# Fitting a minibinder around a tyrosine on a UrcA family protein

A tyrosine stands out from a helix of this UrcA family protein from Hoeflea, offering a binder both a broad ring to lean on and a hydroxyl to hydrogen-bond. Around it lie small side chains, a few hydrophobic ones and many glutamates.

Target sequence: MKKLIAATALATLFATSAFAEGVQEYNRTAMETMAEGDTAVVDIMMDAEGNDREDADFQARWDAATPEQQAKLRDTCARGIEEKVEFSETGAARCKIVTEN

Starting minibinder, 81 residues: SVVEVVENDPDFIELKKIIEKLREKVESGGKVSEEERKDVYRRLFDLHMKYQKIYKDPKLLNAAARVIATLLKMFKAILAQ

A model of the two together, with the target as the first chain:
């Protein structure tokens, strides 16, 4: 089976440093759209302004999420990866973690 | 400007009309169907993907996202009543 992660595809999936710094509003609204308006699910990953949660905060929110919210976030992330949404670097890493576990 | 580009995009205009019709439906006592809800989110997503490809400057992409977000906010308000 061919890996979905190629150097070029990774660059498409992971925003450059400039992208990661400047795309908070896009990141938030795109994520809310993929989650079909489920702000509780998006809030696990980022604040209302689209700033990614710190690692400890993300972990705490993930651990507190219901199984349904965890499943929704996995599905949201899987969709974003398949559709080549340009996540922040942090968001892309977290989406990879939740979809691979 | 990015605002003018997005607001004059036929896809944006059509989605705005769809959302405004859904607002009228809910104000008249109706409900947004699951099919209508999914169609709005699909159209919102398509707009995000379009502008992700057009605007490589993060400031411009964020500006486009803010304009698209006005439709998302309108729709969420309809769903909340």

That tyrosine is the target's Y26. Binder helices 3 and 4 meet around it and follow the target helix toward E36, while helix 3 also reaches a second target segment, E83 to E86. All structures here are computed, so every effect on binding is a prediction rather than a measurement. Each trial alters the best design so far, the incumbent.

## Helices 3 and 4 along the target helix

Trial 1 is A65Q, and following this substitution, predicted binding is greatly reduced. The incumbent's A65, on helix 4, rests against the target's Y26. The glutamine variant cannot be placed reliably on the target, which suggests that a space suited to a methyl group cannot take a long polar side chain.

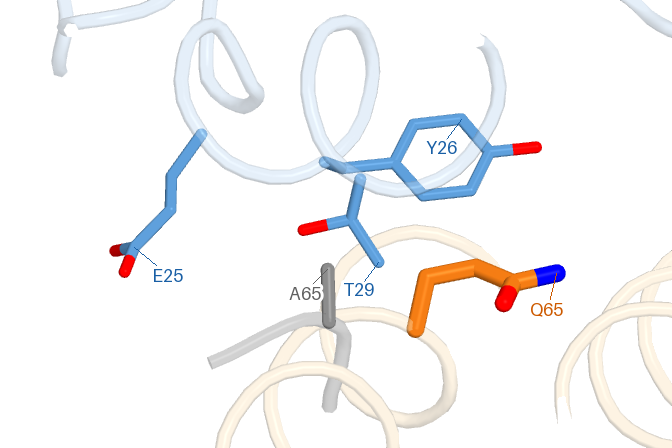
A65Q beside target E25, Y26 and T29, with the old side chain in gray, the new one in orange and target residues in blue. Each close-up shows one of several predicted models, with close polar atoms joined by dashes; the text goes by what most predictions agree on, which may be fewer bonds.

As for A65Y, in trial 2, the binder is predicted to bind far worse. The new ring still meets the target's Y26, but binder H48 loses its contact with Y26 and its hydrogen bond to T29, and binder N62 loses its bond to the E25 backbone. The added bulk seems to push these neighbors off their partners.

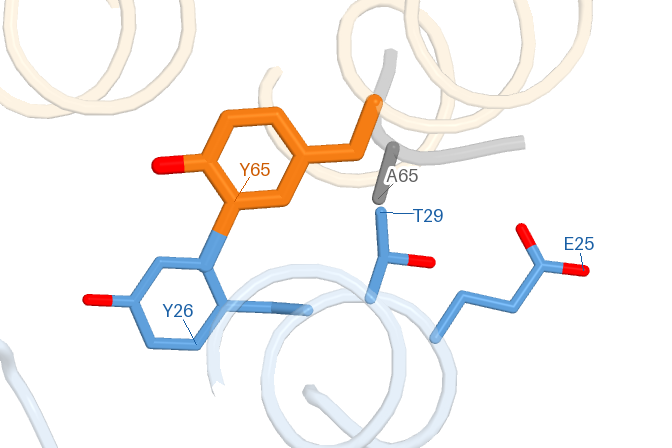
A65Y with target E25, Y26 and T29.

Trial 3, R37K/L44V on helix 3, brings a predicted loss of affinity. Binder R37 forms a salt bridge and a backbone hydrogen bond with the target's E36, whereas lysine finds no lasting partner. V44 sits closer against target T33 than the leucine does, but binder H48 loses its hydrogen bond to T29 and A69 leaves that threonine too. Losing arginine's reach is a plausible cause, though the substitutions are not tested apart.

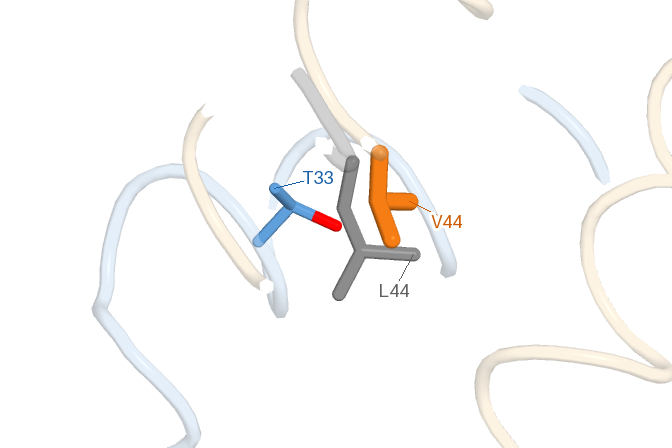
L44V with target T33.

In trial 4, the model says M49Y leaves the interface about as strong as before. This helix 3 methionine only grazes target Y26 and E83 to V85, and tyrosine only grazes E83. The position appears to have room to spare, and the incumbent stays.

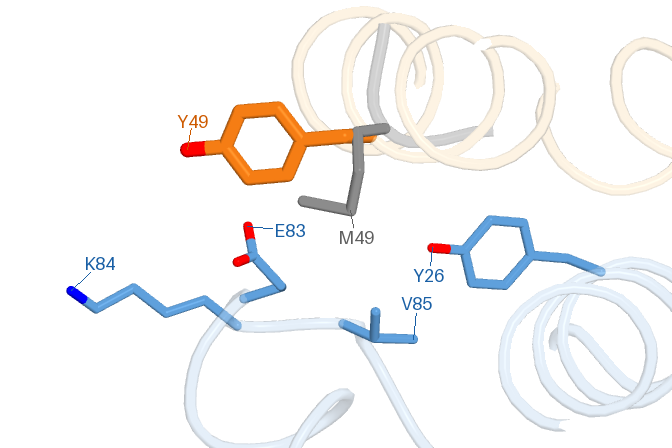
M49Y with target Y26, E83, K84 and V85.

Following A65I in trial 5, predicted binding drops sharply. Alanine's contact with target Y26 gives way to a complex with no dependable arrangement. Polar, aromatic and now aliphatic replacements all fare badly, so size is the likeliest shared problem.

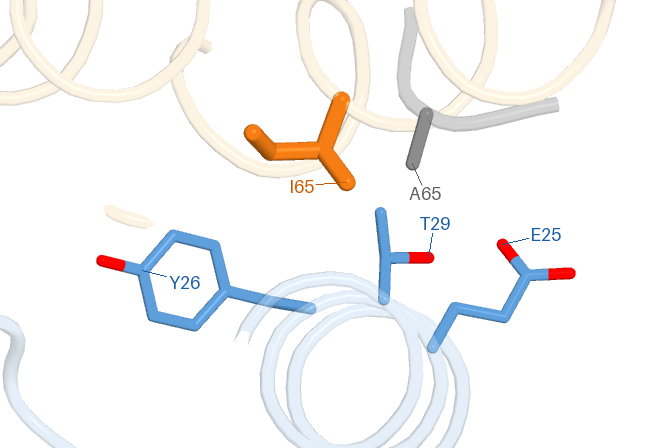
A65I with target E25, Y26 and T29.

With E7L/H48P in trial 6, the binder ends up far worse in predicted binding. E7, on helix 1, has no steady hold on the target, while H48, on helix 3, lies against target Y26, T29 and A30. The variant's placement is uncertain. Proline is the natural suspect, since it lacks the backbone NH a helix needs, but a contribution from E7L cannot be excluded.

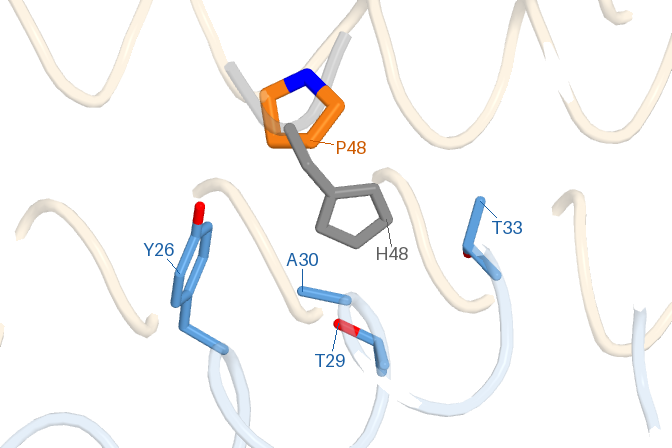
H48P laid onto the earlier design's pose, with target Y26, T29, A30 and T33.

Trial 7, Y41S, gives a large predicted loss of affinity. On helix 3, Y41 covers target T33, E36 and G37 and hydrogen-bonds to the E36 backbone. Serine keeps a hydroxyl but is probably too short to do either job, and no convincing complex emerges.

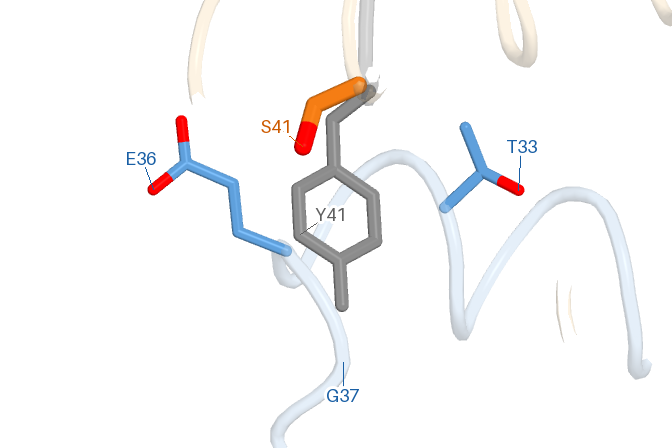
Y41S laid onto the earlier design's pose, with target T33, E36 and G37.

## Between Y26 and the neighboring loops

In trial 8, the model says L61R strengthens the interface. L61, on helix 4, leans on the target's Y26. Arginine keeps that contact and adds a salt bridge to target E86, its long stem and charged tip suiting a ring with an acid nearby. Elsewhere, binder F45 picks up T33, while R37 loses its salt bridge and H48 lets go of T29. The gains apparently outweigh the losses, and L61R joins the incumbent.

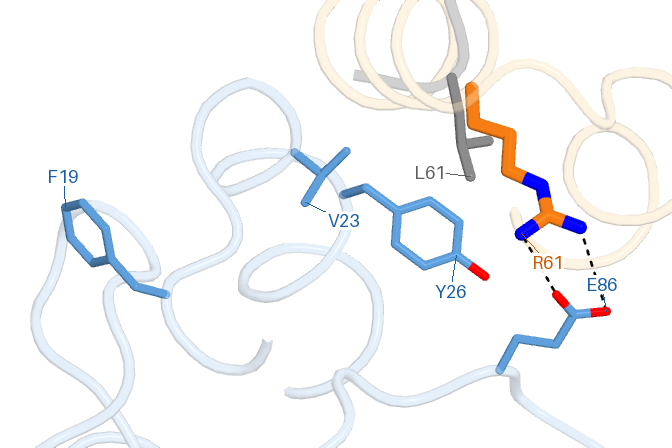
L61R with target F19, V23, Y26 and E86.

Following P58R in trial 9, predicted binding is reduced. The proline, early in helix 4, brushes target G22 and V23, while arginine makes no stable contact. Binder K73 gains a salt bridge to E25 and L72 reaches T29, but N62 loses its hydrogen bonds to the target backbone at G22, E25 and Y26. Proline may help position this end of the helix for those bonds.

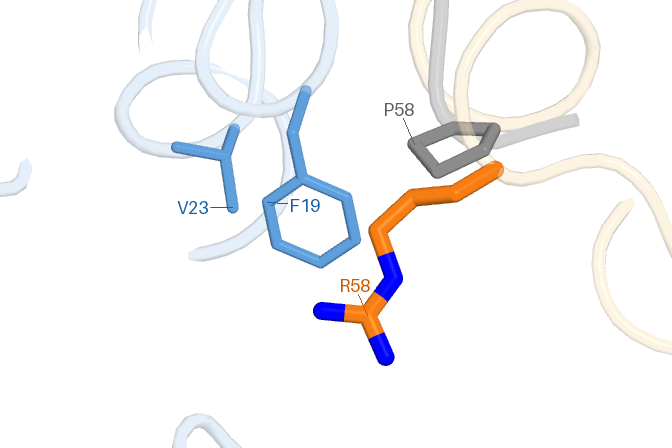
P58R with target F19 and V23.

As for Q52G, in trial 10, the binder is expected to bind far worse. Q52, on helix 3, ties the target's two segments together: it lies against Y26, V85 and E86 and hydrogen-bonds to Y26 and the backbone of K84 and E86. Glycine retains only a faint touch on Y26 and may also loosen the helix. Binder R37 regains its salt bridge and H48 its contact with T29, evidently too little to compensate.

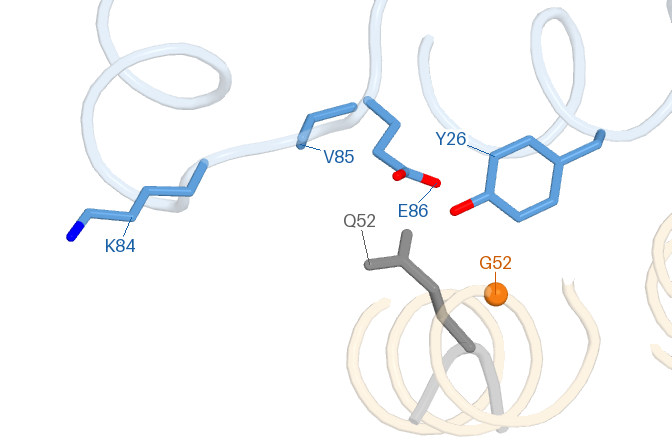
Q52G with target Y26, K84, V85 and E86.

Trial 11, Q52R/I68K, brings a steep predicted loss of affinity. The variant has no trustworthy docked position. Arginine may be unable to reproduce glutamine's hydrogen bonds, and lysine puts a charge on helix 4 where isoleucine only skims target T29. Either substitution, or both, could be responsible.

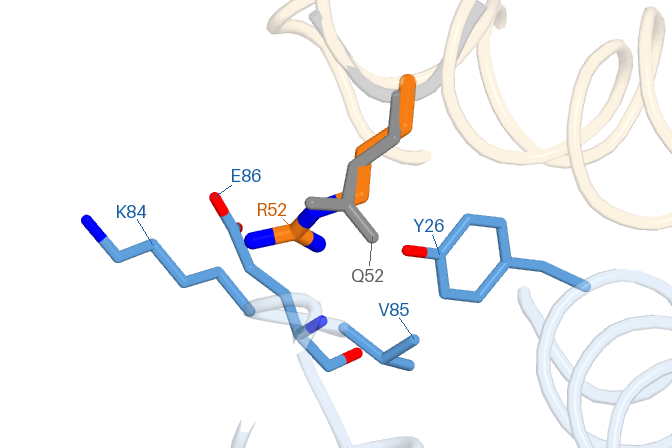
Q52R laid onto the earlier design's pose, with target Y26, K84, V85 and E86.

## The target surface from T29 to G37

In trial 12, the model says L72E greatly weakens the interface. L72, on helix 4, rests against the target's E32, so glutamate brings two negative charges together, and repulsion is the likely cost. Binder E34 also ends up near target E36. Although R37 and Y41 gain contacts, F45 leaves T33, H48 leaves Y26, and Q52 loses its hydrogen bond to that tyrosine.

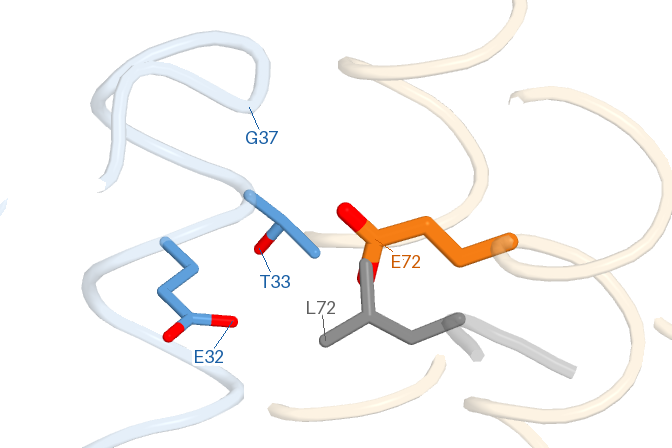
L72E with target E32, T33 and G37.

Following H48L in trial 13, predicted binding is enhanced. The incumbent's histidine touches target Y26 and A30, and leucine extends that contact to T29 and T33. Binder R37 recovers its salt bridge to E36, while L44 slips off T33. A ring, an alanine and threonine methyl groups make a largely nonpolar patch that probably suits leucine, particularly as histidine's hydrogen bond to T29 is already gone. H48L is carried forward with L61R.

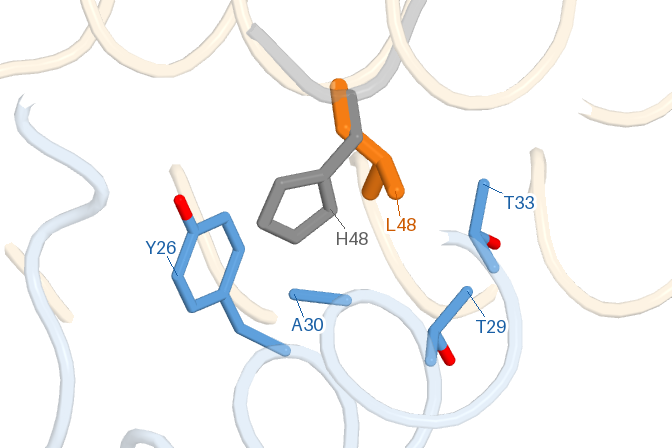
H48L with target Y26, T29, A30 and T33.

With F45A in trial 14, predicted binding ends up far worse. From helix 3, F45 spans target T33, M34, R79, E83 and V85. Alanine scarcely reaches T33 and M34, and binder R61 also loses its contact with Y26. Removing the ring presumably leaves a gap between the two target segments.

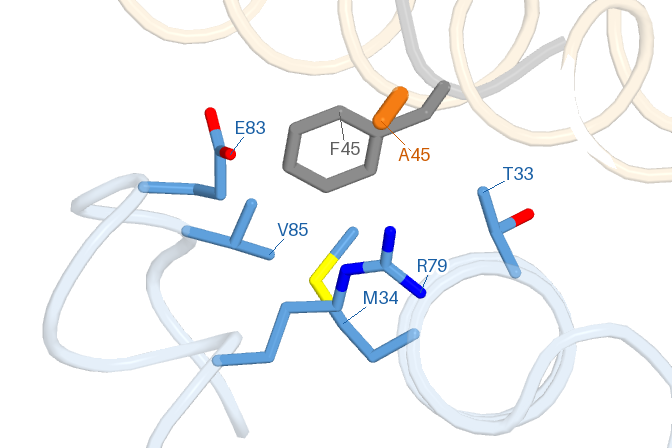
F45A with target T33, M34, R79, E83 and V85.

Trial 15, S28K/K76Q, yields a predicted gain in affinity. Position 28, on helix 2, has no steady target contact before or after. On helix 4, K76 trades its salt bridge with target E32 for glutamine's light touch on E32 and G37. Binder Y41 gains a hydrogen bond to the E36 backbone, and L48 and Q52 engage Y26 more fully, while R37, F45 and N62 each give up some contact. These shifts do not clearly explain the gain, and neither substitution can be credited alone. Both enter the incumbent.

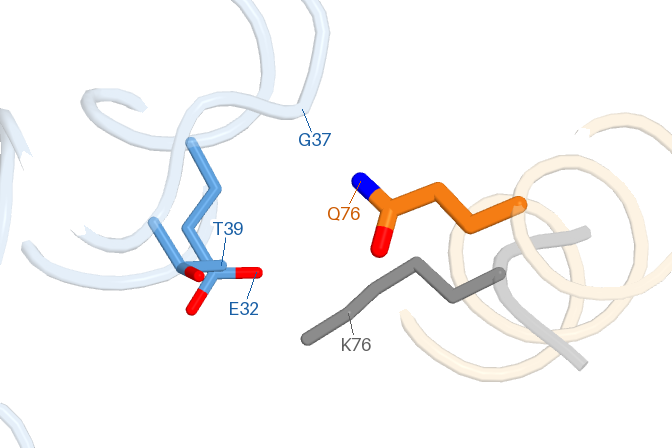
K76Q with target E32, G37 and T39.

## The backbone at the start of the target helix

In trial 16, the model says N62A weakens the interface. N62, on helix 4, hydrogen-bonds to the target backbone at G22, E25 and Y26 and nestles against V23 and E25. Alanine merely rests on G22, and binder R61 loses its contact with V23. The first turn of a helix exposes unpaired backbone groups, which likely explains the value of an amide here. The incumbent keeps N62.

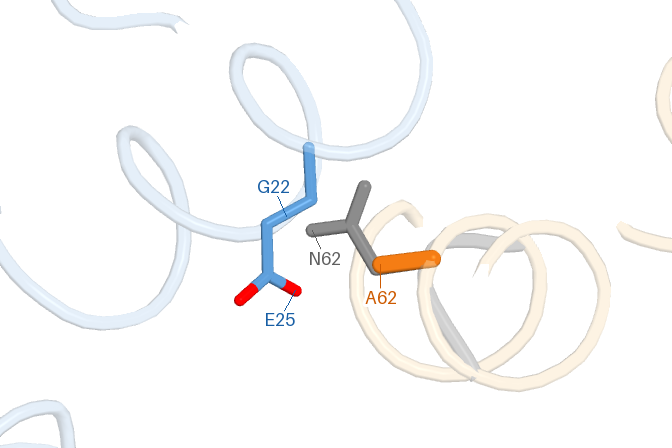
N62A with target G22 and E25, the old binder laid onto the new pose.

## The whole interface

The best design carries S28K/H48L/L61R/K76Q. It is predicted to bind far better than the starting design, and its interface is modelled with confidence.

Its sequence: SVVEVVENDPDFIELKKIIEKLREKVEKGGKVSEEERKDVYRRLFDLLMKYQKIYKDPKLRNAAARVIATLLKMFQAILAQ

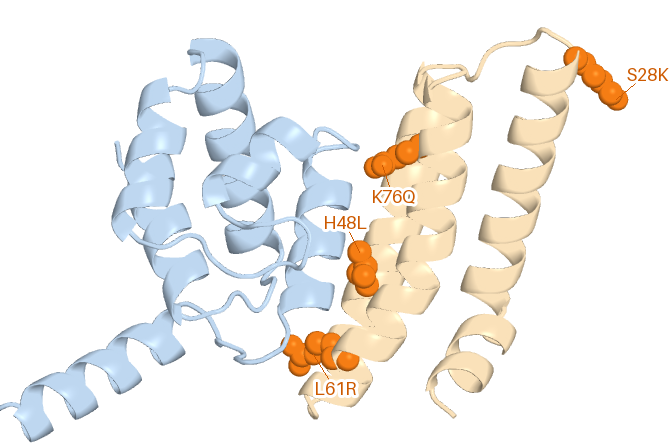
The final complex, with the target in pale blue, the binder in pale orange and side chains that differ from the start as orange spheres.

The predictions favor a binder that closely surrounds the target's Y26. That means a small alanine at 65, a nonpolar leucine at 48, a glutamine at 52 that also bonds to the K84 to E86 loop, and an arginine at 61 that reaches E86. Asparagine at 62 pairs with the nearby target backbone, perhaps helped by proline at 58.

Farther along the site, they favor large aromatics on the binder: F45 against target M34, E83 and V85, and Y41 over T33 and E36. Binder position 49 tolerates tyrosine, and the salt bridge from 76 is dispensable, at least alongside S28K. The predictions argue against adding bulk at 65, trimming the side chains at 41, 45, 52 or 62, placing an acid at 72 beside target E32, and probably putting proline within helix 3.